Scientist: What surface does this nanobody cover on its target, an excisionase family DNA-binding protein from Nocardia?

The target sequence is MNDKQLYEVLLRLDAAPTISVDDFALLVGIGRSTAYAAIAAGEVPSVRVGRRVRVPSAWVQSQLHRDGRQSDSQSVDRS

The starting nanobody is QVQLVESGGGLVQPGRSLRLSCAASGYISNIFLMAWYRQAPGKQRELVASIFSGGVADYADSVKGRFTISRDNGKNTVYLQMNSLKPEDTAVYYCNVNRRDYWGQGTQVTVSS

The predicted pose of the binder on its target:
Amino acid sequence: MNDKQLYEVLLRLDAAPTISVDDFALLVGIGRSTAYAAIAAGEVPSVRVGRRVRVPSAWVQSQLHRDGRQSDSQSVDRS
Amino acid sequence: QVQLVESGGGLVQPGRSLRLSCAASGYISNIFLMAWYRQAPGKQRELVASIFSGGVADYADSVKGRFTISRDNGKNTVYLQMNSLKPEDTAVYYCNVNRRDYWGQGTQVTVSS
Repeated sequence: MNDKQLYEVLLRLDAAPTISVDDFALLVGIGRSTAYAAIAAGEVPSVRVGRRVRVPSAWVQSQLHRDGRQSDSQSVDRS
Repeated sequence: QVQLVESGGGLVQPGRSLRLSCAASGYISNIFLMAWYRQAPGKQRELVASIFSGGVADYADSVKGRFTISRDNGKNTVYLQMNSLKPEDTAVYYCNVNRRDYWGQGTQVTVSS
């Protein structure tokens, strides 16, 4: 159910440079049509892979992850 | 460190309205998504509405047509206009930014005749 789906999405997120728009929608908790609207509005980056629109995994991880080094700051690696 | 302060809750009769506010402060570099969640006693926290920085919004089916989410990017503040309130809307309401595991104290909304 939801836990299994989330686990599988997280595996795909870690394994590939992009994820599907459906996977992104699941991670954020929004509908598929809302996710496509956000992409069309430029709020979510996308790339074309073949004829499909995908969301860059690194961007998703940077927005949804808590990275203790970078989570709330642009000022990393100063020393 | 991010601080989230929810306000605007209260006790109201069914059919009435409330407007919730949440200010996000502290060390915040980029807020692409703001959201409202709610948690009733004995239930899991559930997503109510979310909004991207440019205004694209999404709603849980149970609140569509009754609730409206909006945000003020200059103030890092998200709002929830709750119309036609029902007893089932009774919960503590929490805001959230970027799906991060940071939560404020929440604001209690009680809808009771």

Colleague: It covers a largely hydrophobic patch of helices and loops, including the target's Val28, Ile30, Trp59 and Leu64, along with polar Thr34, Glu43 and Gln63. Numbering is sequential along each chain, with no antibody scheme. All structures and outcomes here are computed, and no affinity is measured.

Scientist: Does S53R, in CDR2, make it a better binder?

Colleague: Yes, it is predicted to, and it becomes the parent, the best design so far. Ser53 makes a backbone hydrogen bond to the target's Glu43, which Arg53 only grazes, while the binder's Arg100 gains contact with target His65. A positive charge near a glutamate may help, but the contacts leave the gain unexplained.

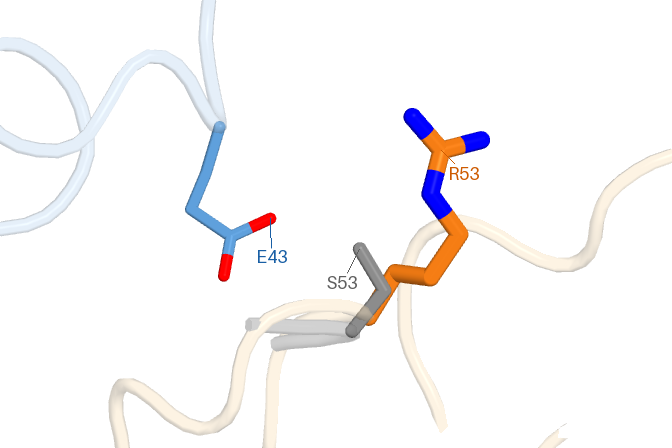
S53R beside target Glu43, with the old side chain gray, the new one orange and the target blue. Only one of the repeated predictions is pictured each time, with dashes for its possible hydrogen bonds; the text follows the consensus of the predictions, so the two can differ.

Scientist: Do R99G and R100Q together, in CDR3, weaken binding?

Colleague: They are predicted to strengthen it, and both carry forward. Arg99 lies against the target's Leu27, Val28 and Leu64 and hydrogen bonds to the Leu27 backbone, whereas Gly99 hardly reaches the surface. Position 100 trades target His65 for Leu64. The nanobody shifts, bringing its Phe32 onto Val28 and its Ser29 into a hydrogen bond with His65, though other contacts go. This pair cannot show which substitution deserves the credit.

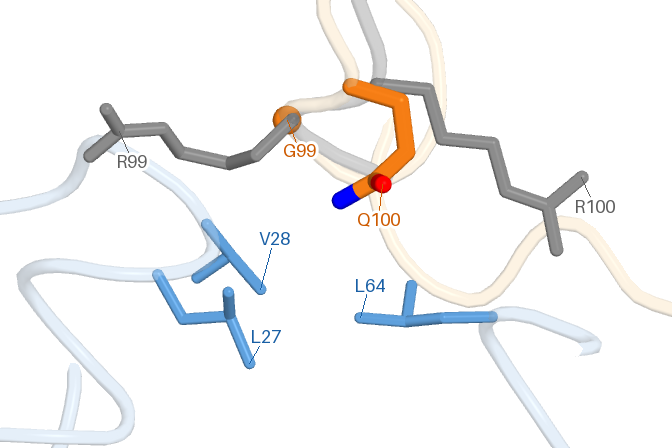
R99G and R100Q near target Leu27, Val28 and Leu64, with the old binder laid onto the new pose.

Scientist: Does F52K, in CDR2, improve or worsen binding?

Colleague: It worsens predicted binding greatly. Phe52 nestles against the target's Ile30, Ala38, Glu43 and Val44, and with lysine no reliable complex emerges. Probably this mostly greasy site suits a ring far better than a charge, despite the nearby glutamate.

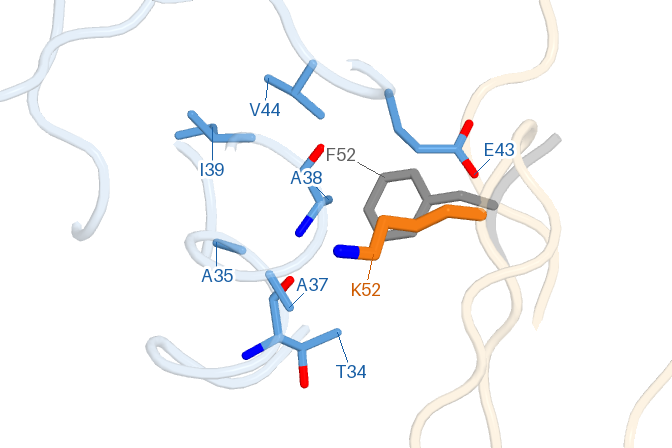
F52K laid onto the parent's pose near target Ala38, Glu43 and Val44.

Scientist: How does F32L, in CDR1, compare with the parent?

Colleague: It is modelled to bind more tightly and becomes the new parent. Leu32 keeps the ring's contacts with target Phe24, Trp59 and Gln63 but gives up Val28 and Leu64. The binder's Phe52 now reaches Phe24, its Arg53 hydrogen bonds to Gln63, and its Asn98 rests on Leu64, while its Ser29, Asn30 and Gln100 lose contacts. The smaller hydrophobe may let its neighbours settle better.

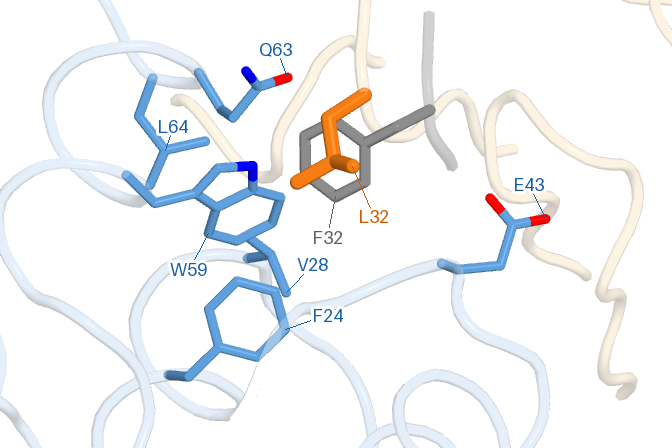
F32L among target Phe24, Trp59, Gln63 and Leu64.

Scientist: What would you expect from V56I, in CDR2?

Colleague: Expect weaker binding, so the parent stays. Both residues lean on the target's Glu43 and hydrogen bond to it through their backbone, and isoleucine also reaches target Ala41. Nothing is visibly lost, so the contacts don't explain the drop.

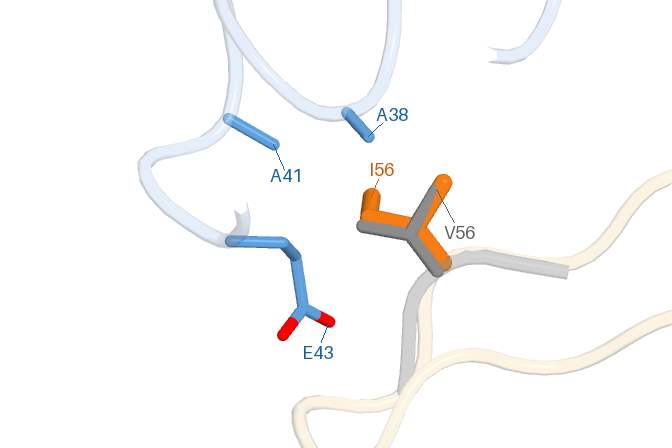
V56I beside target Ala38, Ala41 and Glu43.

Scientist: Is G99R, restoring the CDR3 arginine, stronger or weaker than the parent?

Colleague: Much weaker, by prediction. Where glycine only skims target Leu27 and Val28, arginine presses on both and regains its hydrogen bond to the Leu27 backbone. But the pose moves, and although other contacts form, the binder's Leu32 leaves target Phe24. This isolates position 99 and suggests that its local contacts cost a better overall fit.

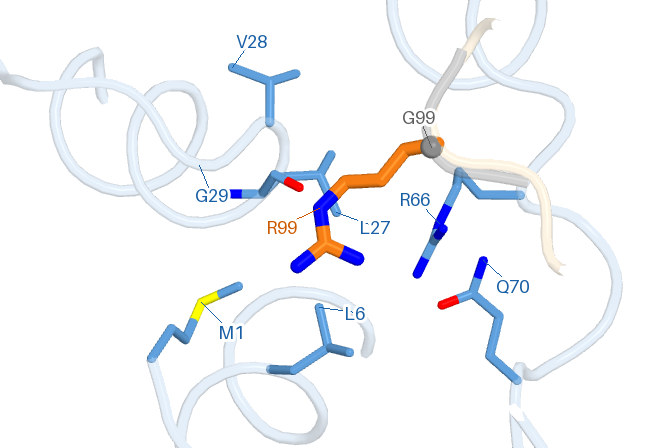
G99R near target Leu27, Val28 and Gly29, with the old binder laid onto the new pose.

Scientist: Does R53G, in CDR2, make a better binder?

Colleague: No, a far worse one is predicted. Arg53's hydrogen bond to target Gln63 gives way to a backbone bond to Glu43, like the one serine makes. The binder's Asn30 takes up Gln63, apparently without compensating. Arginine outranks both small residues, so its reach or charge probably matters.

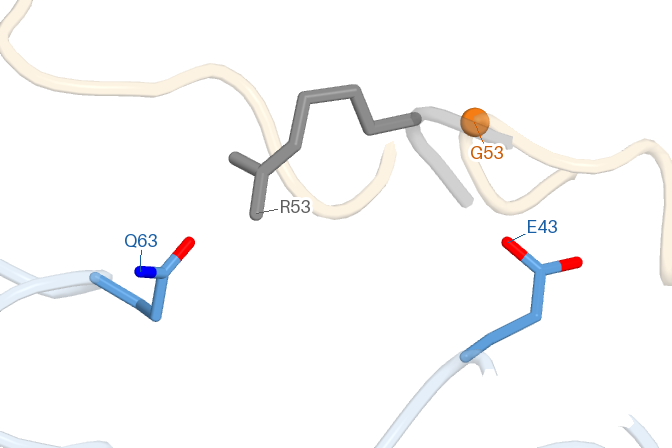
R53G with target Glu43 and Gln63.

Scientist: Might G99L, in CDR3, weaken binding?

Colleague: Yes, it is predicted to weaken it severely. Leucine would seem a natural partner for the target's Leu27 and Val28, which glycine just brushes, yet the variant has no dependable pose. The loop may lack room there, or need glycine's flexible backbone.

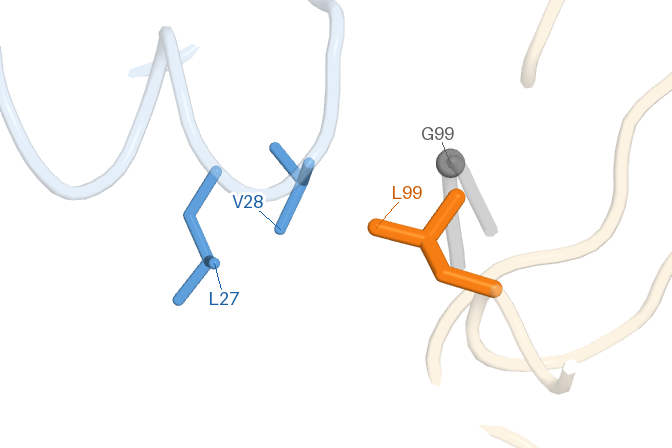
G99L beside target Leu27 and Val28.

Scientist: Does N98L, next door, improve or worsen things?

Colleague: It worsens computed binding sharply. Asn98 rests on target Leu64, and leucine adds Val28 and Gln63. The nanobody shifts, its Val56 and Asp58 gaining contacts while its Leu32 loses target Phe24 and its Arg53 loses Gln63. The extra hydrophobic contact seems to pull it out of a better arrangement.

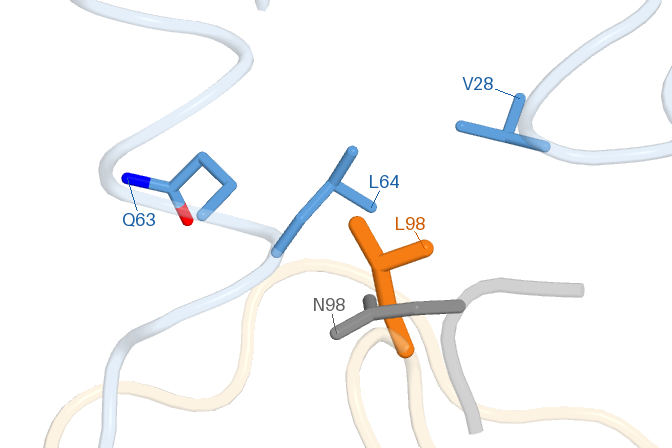
N98L with target Val28, Gln63 and Leu64.

Scientist: How does the variant with L32F in CDR1 and G99N in CDR3 compare?

Colleague: It is modelled to bind far more weakly than the parent. Phe32 keeps the target's Trp59 and Gln63 but swaps Phe24 for Leu64, and Asn99 makes a hydrogen bond to the Leu27 backbone that glycine lacks. The pose shifts, separating the binder's Arg53 from Gln63 and its Asn98 from Leu64. The blame cannot be divided between the two.

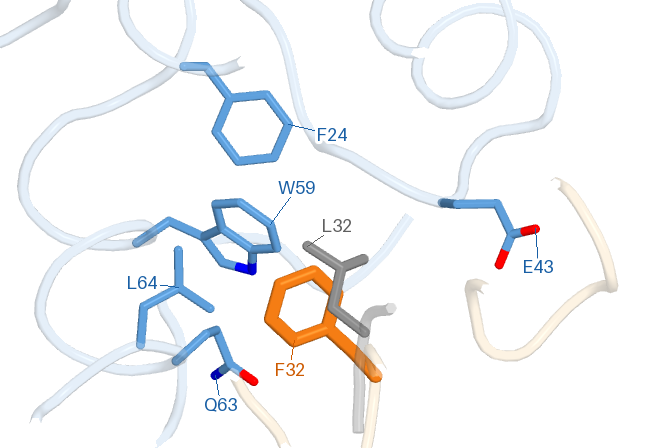
L32F among target Phe24, Trp59, Gln63 and Leu64.

Scientist: What would you expect from G99T, in the same CDR3 position?

Colleague: Expect weaker binding, though the fall is milder than with arginine or leucine. Unlike glycine, threonine sits firmly on target Val28 and hydrogen bonds to target Arg66. Again the nanobody moves, its Leu32 losing Phe24 and its Arg53 losing Gln63. Even a small side chain appears to disturb the fit.

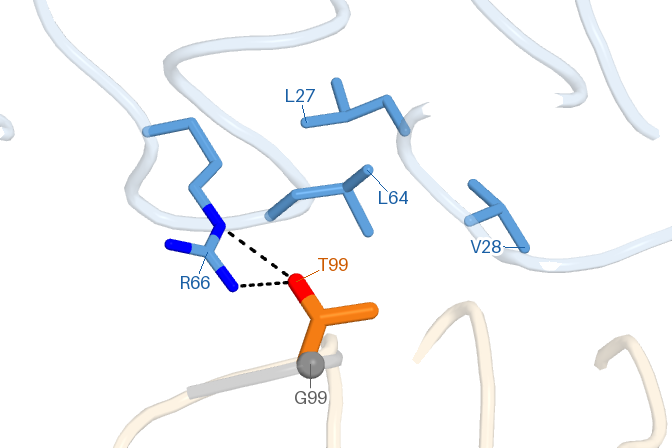
G99T near target Val28, Leu64 and Arg66, with the old binder laid onto the new pose.

Scientist: And is G99F a stronger binder than the parent, or a weaker one?

Colleague: A far weaker one is predicted. Glycine's light touch on target Leu27 and Val28 is replaced by a bulky ring, and no convincing complex forms. Charged, polar and hydrophobic replacements all fall short, which points to space or backbone shape as the constraint.

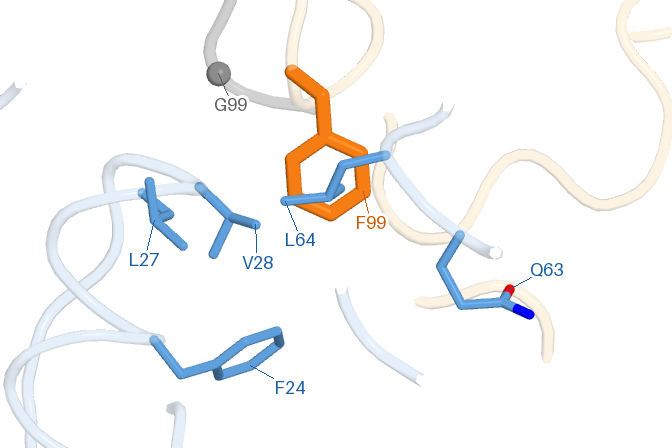
G99F laid onto the parent's pose near target Phe24, Leu27 and Val28.

Scientist: Does L33V, in CDR1, make a better binder?

Colleague: No, a much worse one in the predictions. Leucine and valine both contact the target's Val28, so the contacts offer no explanation. The shorter, beta-branched valine may fill the space less well or alter the loop.

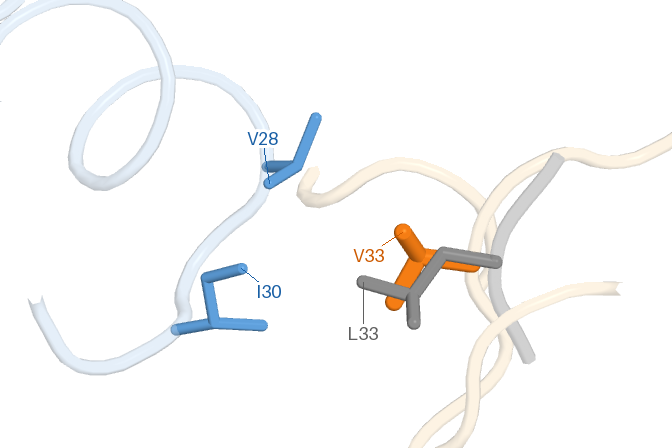
L33V beside target Val28 and Ile30.

Scientist: Would F52R with V56F, both in CDR2, weaken binding?

Colleague: Yes, drastically, according to the model, which finds no trustworthy pose. In the parent, Phe52 meets the target's Phe24, Ile30, Ala38, Glu43 and Val44, and Val56 lies against Glu43. The result echoes lysine at 52 and isoleucine at 56, so the charge, the bulk or both could be responsible.

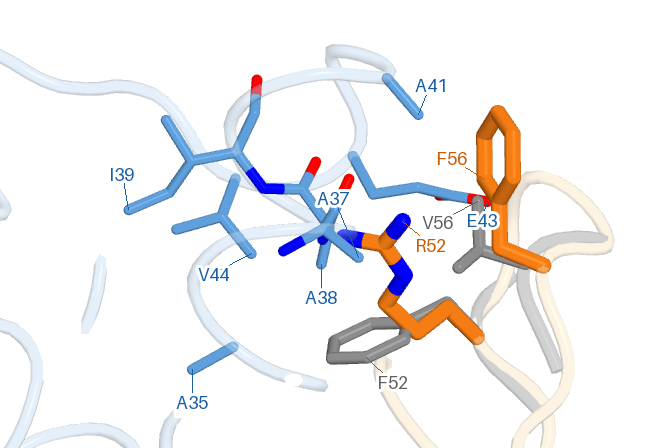
F52R and V56F laid onto the parent's pose near target Ala38, Ala41, Glu43 and Val44.

Scientist: Does I28L, in CDR1, improve or worsen binding?

Colleague: Neither; the prediction is about neutral, and the parent stays. Neither residue makes lasting contact with the target, so exchanging these similar hydrophobes plausibly matters little.

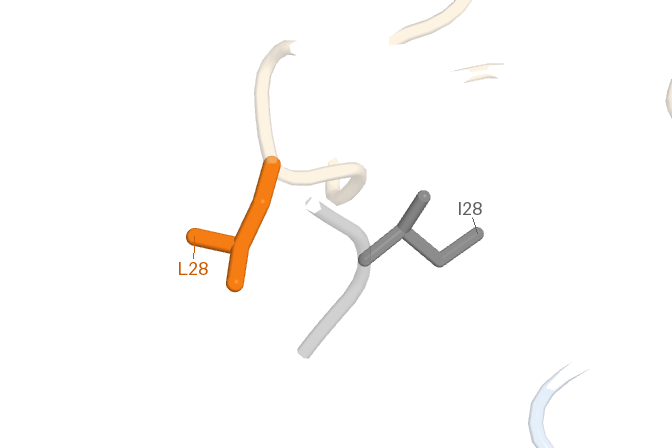
I28L, with no target residue close enough to draw.

Scientist: How does S50W with G55A, both in CDR2, compare with the parent?

Colleague: It is predicted to bind far more weakly, with no reliable placement. Ser50 just grazes the target's Ile30 and Thr34, and Gly55 hydrogen bonds to Glu43 through its backbone. Tryptophan may crowd the interface, or alanine may strain the turn, but the pair cannot distinguish these.

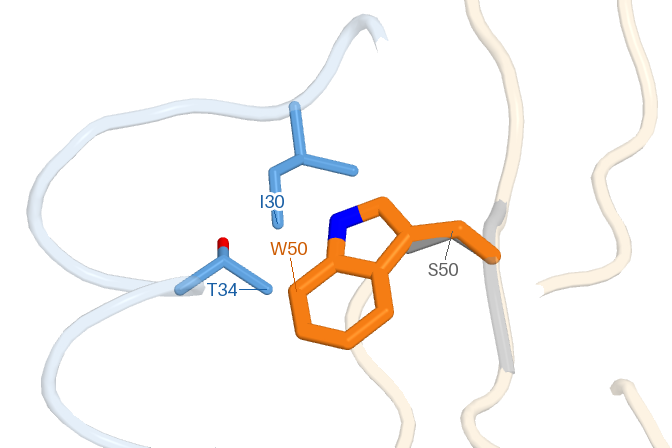
S50W laid onto the parent's pose beside target Ile30 and Thr34.

Scientist: Which design comes out best overall?

Colleague: The one carrying F32L, S53R, R99G and R100Q. It is predicted to bind far better than the start, with a confidently modelled interface.

Its sequence is QVQLVESGGGLVQPGRSLRLSCAASGYISNILLMAWYRQAPGKQRELVASIFRGGVADYADSVKGRFTISRDNGKNTVYLQMNSLKPEDTAVYYCNVNGQDYWGQGTQVTVSS

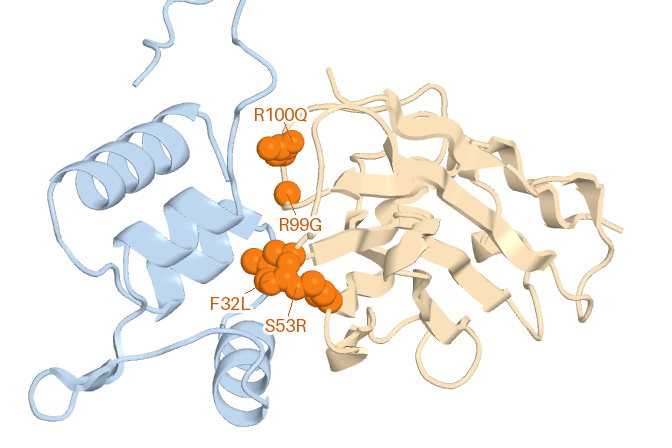
The whole final complex, with the target pale blue, the binder pale orange and side chains that differ from the start as orange spheres.

Scientist: So what does this target want from a binder?

Colleague: The predictions favor hydrophobic side chains of the right size. That means the binder's Phe52 in the site around target Phe24, Ile30, Ala38 and Val44, its Leu32 against Phe24, Trp59 and Gln63, and its Leu33 on Val28. For polar contacts, they favor the long Arg53 reaching target Gln63 and the backbone of Gly54, Gly55 and Val56 bonding to Glu43. The binder's Asp58 also bonds to target Thr34, though no variant tests it. In CDR3, they favor Asn98 against target Leu64 and glycine at 99.

They disfavor a positive charge at 52, a shorter side chain at 33 or 53, a larger one at 56, leucine at 98 and every side chain tried at 99. An added contact is no guarantee of better predicted binding, especially when it moves the binder's Leu32 off Phe24 or its Arg53 off Gln63.